Designing an antibody against a Streptomycetaceae stress responsive A/B barrel domain

A surface that mixes greasy and polar groups poses a double problem: a binder must cover the hydrocarbon while replacing the hydrogen bonds that polar atoms made with water. This site, on a stress responsive A/B barrel domain from Streptomycetaceae, was such a mixture, spread over helices, strand and loops. The binder was an antibody Fv, with VH and VL each numbered sequentially. All structures and binding effects here were computed and would need confirming by experiment.

Target sequence: MIRNIVFFKLNDGVTAENPDVAAGVELVEALEKEIPEIRQWEFGGHALDRMPISYDFALNSLFEDVDAFLRFMHHPAHQAVIAHWQTFSSWVVVDMDV

Starting design: VH: EVQLVESGGGLIQPGGSLRLSCAASGFTFSNYGMSWVRQAPGKGLEWVSVIENFGETYYADSVKGRFTISRDNSKNTLYLQMSSLRAEDTAVYYCARLVFVNFDYWGQGTMVTVSS VL: DIQMTQSPFTLSASVGDRVTITCRASQSIHGFLNWYQQKPGKAPKLLIYAADALQSGVPSRFSGSESGTDFTLTISSLQPEDFATYYCQQNLEYPYTFGQGTKVEIK

Computed backbone of the complex, before any changes:
């Protein structure tokens, strides 16, 4: 199986209360219903600000295999979410073979 | 409004060097990967190089070791340092923005001519 | 490297015709296929991404489809402004590669 972990960082001056960020959160959360390849989908904001360097949101998702993960990556709904989040954030990714 | 404006093209002799610039505006430059794509006169499109927003770089085999892509996020500018130029490098060079893996905006291009 | 083979090289059609351009990938690219339009003296413009998704602002007469490694761009009713060269491009992996282009000529 493939586990995809994404950590999002908001641009300087952008907060979770920004309407574009709020819309982006809804788009990410909606993907679970829109993309049948998704086996597990957990998305949440940073809750405990105890480190000097941290990220603002995290996504933890699971896919049956590489082919299912590629279909997710290709899906137009996923690509639209990426286009939206690029306007106010950047991110790092780990894809694990589990 | 997204804008990409290439500059620095011109006529150069084989073996010479040239630096292209692409000035970006209308978006948060540091969030996007950026690429150079070229088109020889009367020919198709050829991908040249990409620099991702984290700074990782990739090159086509035809330019690897001769061209260096770089960016200055404080100036919203993409660069292509070209060296050991050959006649085959004669082309219009386009700057393009990467949304995910798609070139969604392109500049108008700058012409590089490599000729004796 | 993944090679993209376009056909035809040149296509002549009348306004209102249905136009079809094909592109074949040398290996599976999992739908990571874009179509670009380029008018003479202009930069390319993204038309279709993910094989069949229309870019914002692209007229609905443009559509894309895939079957295995074969990809098709269709213009359902050709307009005078559709005179251009069309390129397919795979973006599954570096190096990104383009087809040779198809020039559409309007009579």
């Amino acid at each position: 199986m493939i586990r995809n972990i994404v950590f999002f960082k908001l641009n300087d001056g952008v907060t979770a209360e920004n309407p574009d960020v709020a819309a982006g959160v809804e788009l990410v959360e909606a993907l679970e219903k829109e993309i049948p390849e998704i086996r597990q989908w957990e998305f949440g904001g940073h809750a405990l600000d105890r480190m000097p360097i941290s990220y603002d949101f995290a996504l933890n998702s699971l896919f049956e295999d590489v082919d299912a993960f590629l279909r997710f990556m290709h899906h137009p709904a996923h690509q639209a979410v990426i286009a939206h989040w690029q306007t106010f954030s950047s991110w790092v990714v780990v894809d694990m073979d589990v | 409004e997204v804008q990409l404006v290439e500059s620095g093209g011109g006529l150069i002799q084989p073996g010479g060097s040239l630096r292209l610039s692409c000035a970006a505006s209308g978006f948060t430059f540091s969030n996007y990967g950026m690429s150079w794509v070229r088109q020889a006169p009367g020919k198709g499109l050829e991908w040249v190089s990409v620099i991702e927003n984290f700074g990782e770089t990739y090159y086509a085999d035809s330019v690897k070791g001769r061209f260096t892509i770089s960016r200055d996020n404080s100036k919203n500018t993409l660069y292509l340092q070209m060296s050991s130029l050959r006649a085959e490098d004669t082309a219009v060079y386009y700057c393009a923005r990467l949304v995910f893996v798609n070139f969604d905006y392109w500049g108008q291009g700058t012409m590089v001519t490599v000729s004796s | 490297d993944i090679q993209m083979t376009q056909s035809p090289f040149t296509l002549s059609a009348s306004v209102g015709d249905r136009v079809t351009i094909t592109c074949r990938a040398s290996q599976s690219i999992h739908g990571f296929l874009n179509w670009y339009q380029q008018k003479p003296g202009k930069a390319p413009k993204l038309l279709i991404y993910a094989a069949d998704a229309l870019q914002s602002g692209v007229p609905s007469r443009f559509s894309g489809s895939e079957s295995g490694t074969d990809f098709t761009l269709t213009i359902s009713s050709l307009q005078p402004e559709d005179f251009a060269t069309y390129y397919c491009q795979q973006n599954l992996e570096y190096p990104y590669t383009f087809g040779q282009g198809t020039k559409v000529e309007i009579k």

Each mutant was compared with the baseline, the best design up to that point.

Swapping VH asparagine 31 to threonine and VL histidine 30 to valine was expected to hurt. The shorter Thr31 kept the backbone-mediated hydrogen bonds to target Gln86 but lost the bond to target Asn11, and VH Phe100 lost its own bond to Gln86. Val30 added contacts with target Arg71 and His74, apparently without compensating.

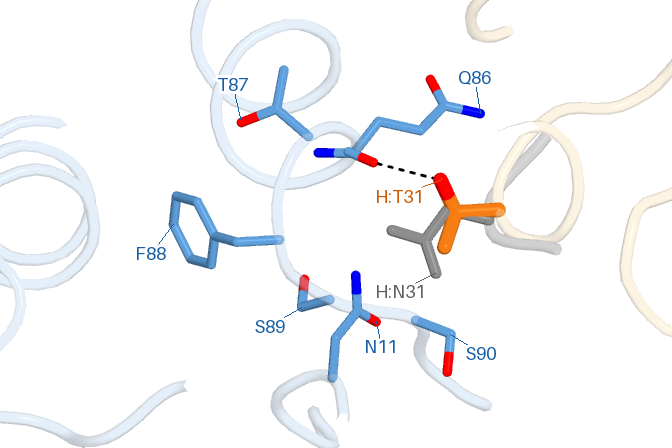
VH asparagine 31 to threonine near target Asn11 and Gln86, with the old side chain gray, the new one orange and target residues blue. These views use one predicted model apiece and draw its polar contacts as dashes; the text goes by what most predictions agree on, which may be fewer bonds.

VH threonine 28 to serine, VL phenylalanine 32 to tryptophan and VL alanine 50 to glycine left the ranking about level. Trp32 still covered target Met73 and His74, and also packed against target Leu70 and hydrogen-bonded to its backbone. Gly50 gave up alanine's hold on His74, while Ser28 stayed peripheral. Gains and losses may have cancelled, and the baseline stood.

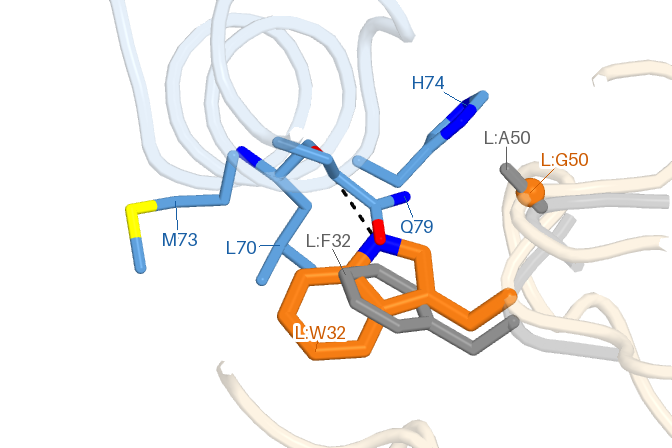
VL phenylalanine 32 to tryptophan and alanine 50 to glycine, with target Leu70, Met73 and His74.

A mutant combining VH tyrosine 32 to leucine, VH asparagine 53 to tyrosine and VL tyrosine 49 to glutamate ranked far worse. No reliable complex was predicted. The two original tyrosines had lain against target Gln86 and Gln79 respectively, and Asn53 had only grazed target Ser90. Losing either ring could have mattered.

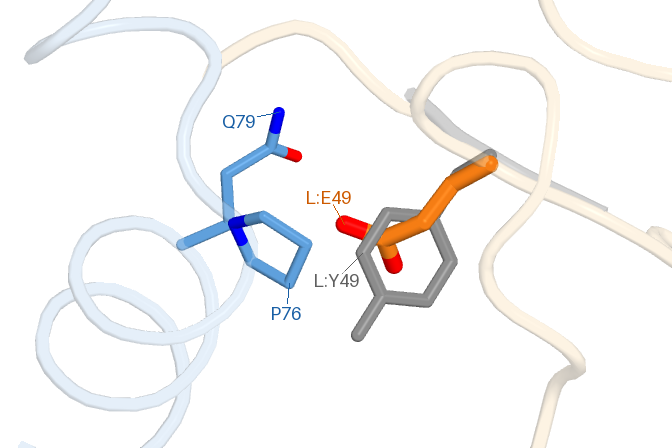
VL tyrosine 49 to glutamate, laid onto the baseline's pose beside target Pro76 and Gln79.

The calculation strongly disfavored VH phenylalanine 54 to tyrosine, VH leucine 98 to valine and VH asparagine 102 to isoleucine together, finding no convincing pose. Phe54 had packed against target Trp91 and Val92, whereas Leu98 had hardly met the target. Isoleucine could not reproduce Asn102's side-chain hydrogen bond to target Gln79, a plausible but unisolated cause.

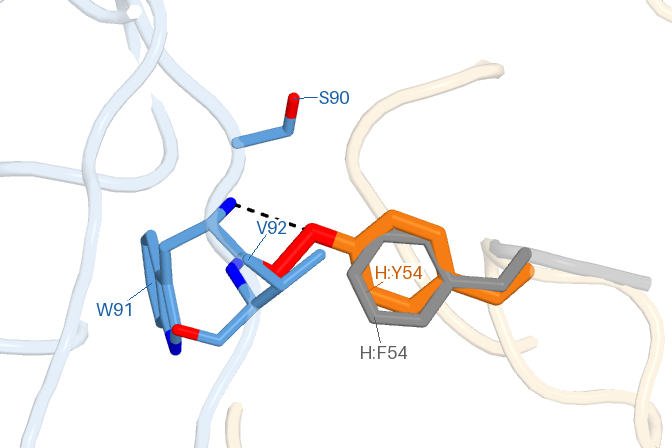
VH phenylalanine 54 to tyrosine, with target Ser90, Trp91 and Val92.

With VL glycine 31 to serine alone, the design was expected to be a much weaker binder. Its placement on the target became uncertain. Gly31 had hydrogen-bonded through its backbone to target His74, and the loop may have needed glycine's small size or unusual backbone angles.

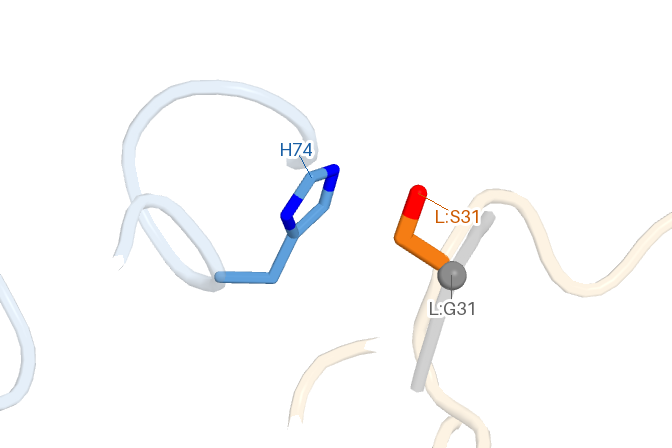
VL glycine 31 to serine beside target His74.

VL glycine 31 to tyrosine also ranked far worse. Again no trustworthy pose emerged. With both a small and a large replacement disfavored, the likeliest reading was that this position near target His74 had little tolerance for a side chain.

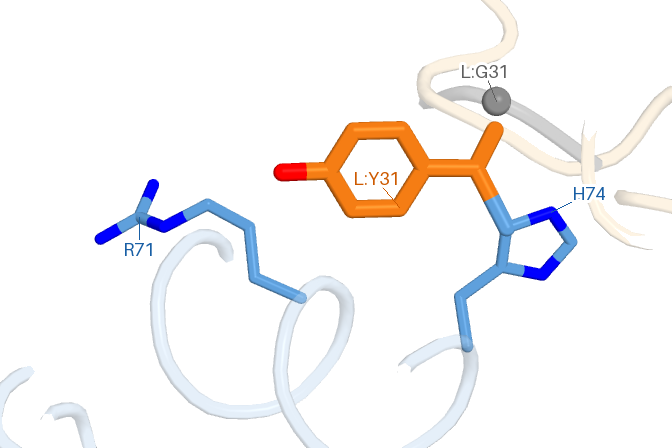
VL glycine 31 to tyrosine, with target Arg71 and His74.

On swapping VH glycine 33 to aspartate, the modelled interface improved, and this mutant became the baseline. Neither residue touched the target consistently, and VH Asn31 even lost a backbone hydrogen bond to target Gln86. The contacts did not explain the gain, though an effect on loop shape was possible.

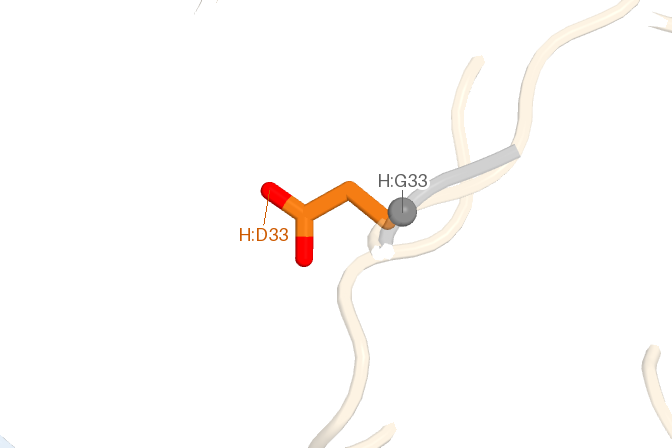
VH glycine 33 to aspartate, with no target residue close enough to be drawn.

VL histidine 30 to tyrosine made little difference to the ranking and was not kept. The longer phenol side chain preserved the packing on target Leu70 and reached target Asp67, packing against it and forming a hydrogen bond. VL Leu92 also settled against Leu70, yet these additions brought no clear predicted benefit.

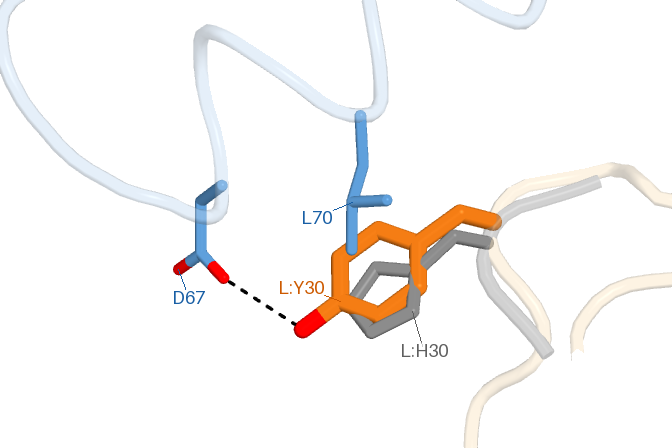
VL histidine 30 to tyrosine, with target Asp67 and Leu70.

Pairing VH tyrosine 32 to methionine with VH asparagine 102 to aspartate was expected to hurt badly. The pair gave no dependable pose. Methionine removed the flat ring from target Gln86, while aspartate replaced the amide that had bonded to target Gln79 with a charged group unable to donate a hydrogen bond. Either could have been responsible.

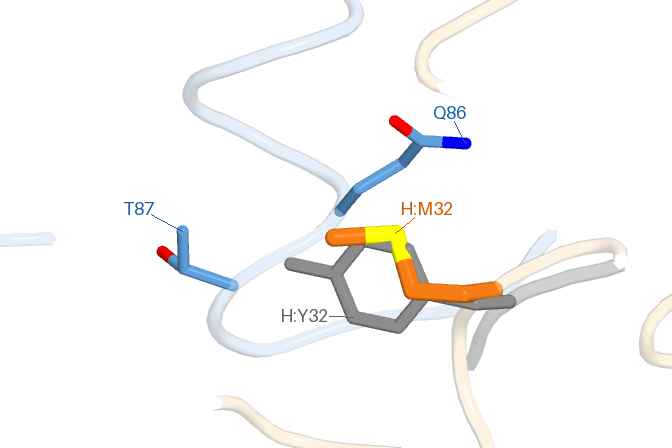
VH tyrosine 32 to methionine beside target Gln86 and Thr87.

VL phenylalanine 32 to glutamine together with VL tyrosine 49 to serine was heavily disfavored by the calculation. The Fv could not be placed with confidence. Polar side chains had replaced one ring covering target Met73 and His74 and another covering target Gln79, and the two effects could not be separated.

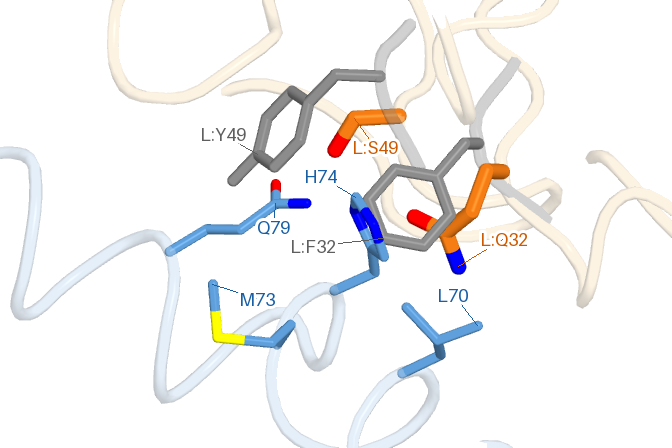
VL phenylalanine 32 to glutamine and tyrosine 49 to serine, with target Met73, His74 and Gln79.

The modelled interface deteriorated with VL alanine 51 to serine and VL leucine 92 to tryptophan. Ser51, like alanine, only brushed target His74. Trp92 packed against target Leu70, which leucine had scarcely reached, and VL Ala53 met target Pro76, but VH Asn31 lost its packing on target Ser89. These shifts did not clearly explain the decline.

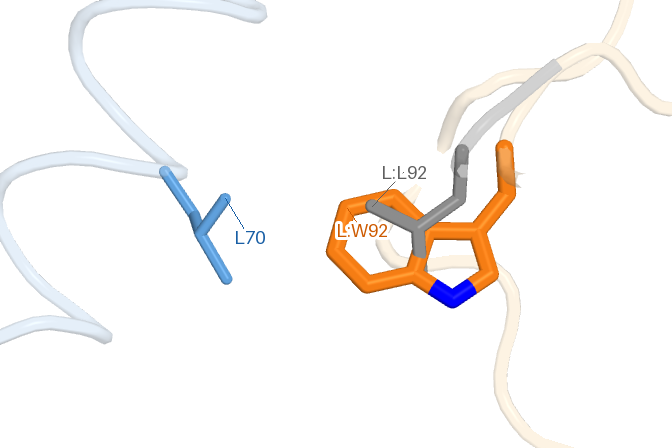
VL leucine 92 to tryptophan beside target Leu70.

Combining VL histidine 30 to tyrosine with VL aspartate 52 to tyrosine ranked better, and both swaps were carried forward. Tyr30 again engaged target Asp67 and Leu70. Asp52 had made no lasting contact, whereas Tyr52 packed against target Pro76, whose ring is a good partner for an aromatic face. Since Tyr30 alone had been neutral, the gain pointed to Tyr52, by itself or in concert with Tyr30.

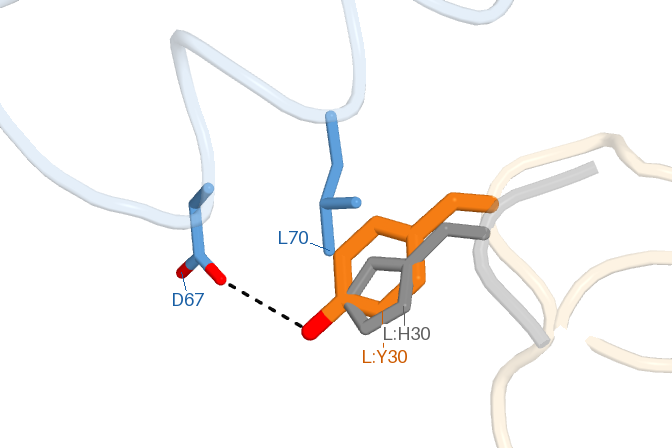
VL histidine 30 to tyrosine, with target Asp67 and Leu70.

The mutant carrying VH threonine 28 to isoleucine, VH phenylalanine 103 to leucine and VL tyrosine 49 to histidine was expected to be a stronger binder and became the baseline. Ile28 packed against target Asn11, which the smaller threonine had only skimmed. Position 103 stayed off the target, and His49 kept a ring near target Gln79 with lighter contact. The new packing may have helped, but no swap was tested singly.

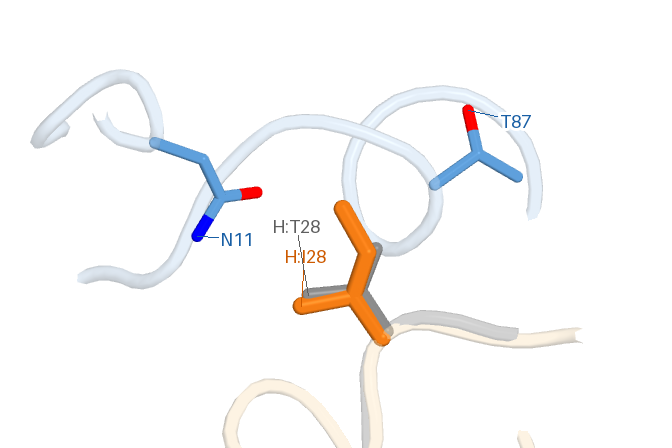
VH threonine 28 to isoleucine, with target Asn11 and Thr87.

VL phenylalanine 32 to alanine with VL alanine 53 to threonine was favored by the calculation, and both were kept. Ala32 retained contact with target His74 but left target Met73, and Thr53 eased away from target Pro76. VL Gly31 and Ala50 lost their backbone hydrogen bonds to His74, while VH Phe100 gained packing on it and VL Tyr30 reached target Arg71. Removing bulk perhaps let the neighbors settle more closely. The ring at VL 32 was evidently dispensable here.

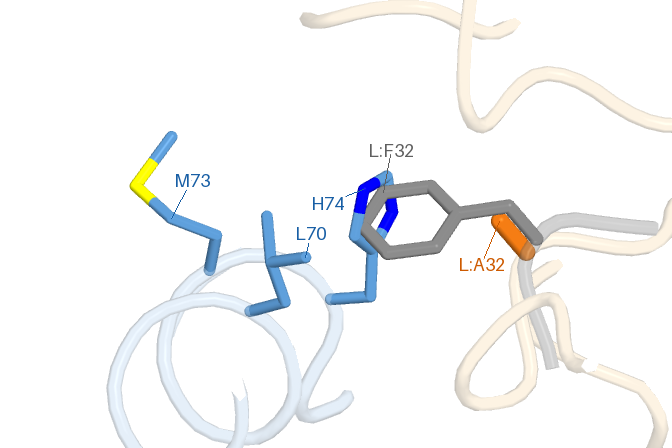
VL phenylalanine 32 to alanine, with target Leu70, Met73 and His74.

Swapping VH tyrosine 32 to glutamine, VH phenylalanine 100 to leucine and VL threonine 53 to lysine was expected to give a far weaker binder. No credible pose remained. Thr53 had been marginal, but Tyr32 had held target Gln86, and Phe100 had spanned target Met73, His74, Gln79 and Ile82. Leucine may have been too small for that patch, though the other swaps could also explain the loss.

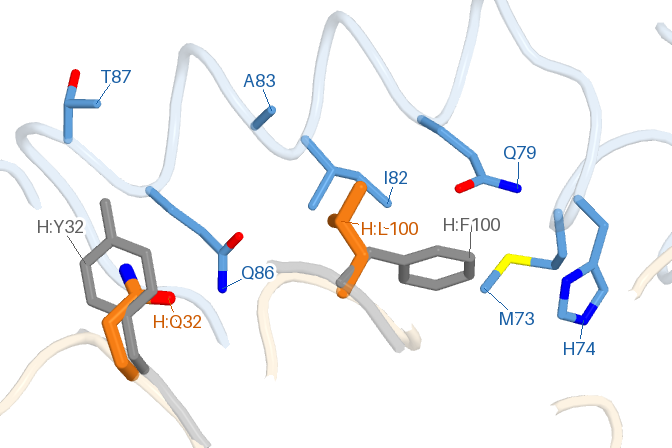
VH phenylalanine 100 to leucine and tyrosine 32 to glutamine, laid onto the baseline's pose near target Met73, Ile82 and Gln86.

VH tyrosine 32 to glutamate, on its own, made the modelled interface deteriorate sharply. Tyrosine had packed against target Gln86 and hydrogen-bonded to its backbone, while glutamate hardly reached it. VH Ile28 also left target Asn11, and VH Asn31 lost its bonds to the backbone of target Gln86 and Ser89. This suggested that the tyrosine braced the whole loop against the target.

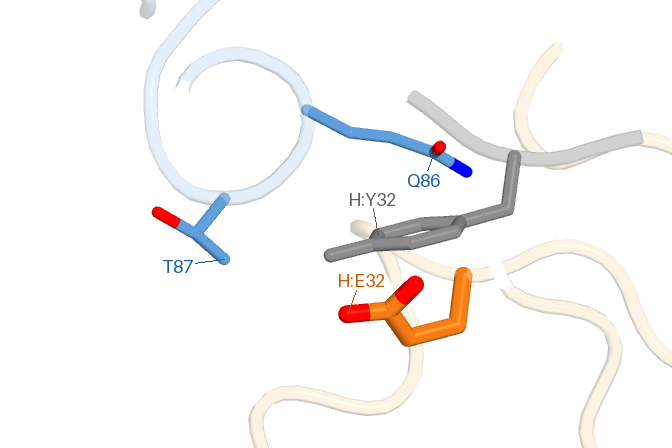
VH tyrosine 32 to glutamate beside target Gln86 and Thr87.

VH asparagine 31 to histidine with VH tyrosine 32 to isoleucine ranked far worse. His31 kept the hydrogen bond to the backbone of target Ser89 but lost those to target Asn11 and Gln86, and Ile32 made only glancing contact with Gln86. VH Ile28, Val99 and Phe100 lost packing too, while VH Val101 gained some on target His74. Hydrophobic bulk apparently could not stand in for tyrosine, although His31 may have shared the blame.

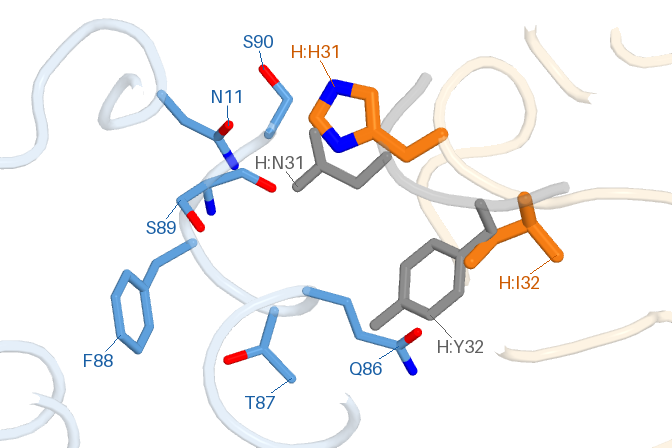
VH asparagine 31 to histidine and tyrosine 32 to isoleucine, with target Asn11, Gln86 and Ser89.

The best design overall carried Ile28, Asp33 and Leu103 in VH, and Tyr30, Ala32, His49, Tyr52 and Thr53 in VL. It ranked far better than the start, with a confidently predicted interface.

Final design: VH: EVQLVESGGGLIQPGGSLRLSCAASGFIFSNYDMSWVRQAPGKGLEWVSVIENFGETYYADSVKGRFTISRDNSKNTLYLQMSSLRAEDTAVYYCARLVFVNLDYWGQGTMVTVSS VL: DIQMTQSPFTLSASVGDRVTITCRASQSIYGALNWYQQKPGKAPKLLIHAAYTLQSGVPSRFSGSESGTDFTLTISSLQPEDFATYYCQQNLEYPYTFGQGTKVEIK

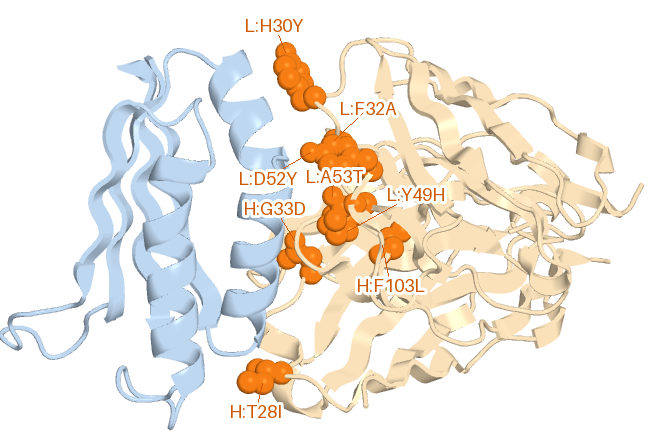
The whole final complex, with the target pale blue, the binder pale orange and side chains that differ from the start as orange spheres.

The predictions favored a hydrogen-bonding aromatic, VH Tyr32, against target Gln86, with the amide of VH Asn31 bonding to target Asn11 and the nearby backbone. The best model also had VH Phe100 across target Met73, His74, Gln79 and Ile82, VH Asn102 bonded to Gln79, and VH Val99 and Phe54 covering target Ala83 and Val92, though none of these was tested alone. Around that core, the calculation favored VL Tyr52 on target Pro76, accompanied by VL Tyr30 at target Asp67 and Leu70. It also favored designs with nonpolar VH Ile28 at Asn11, a ring at VL 49 near Gln79, and Asp at VH 33, while alanine sufficed at VL 32. The clearest things to avoid were replacing VH Tyr32, adding a side chain at VL Gly31, and assuming that more contacts would mean stronger predicted binding.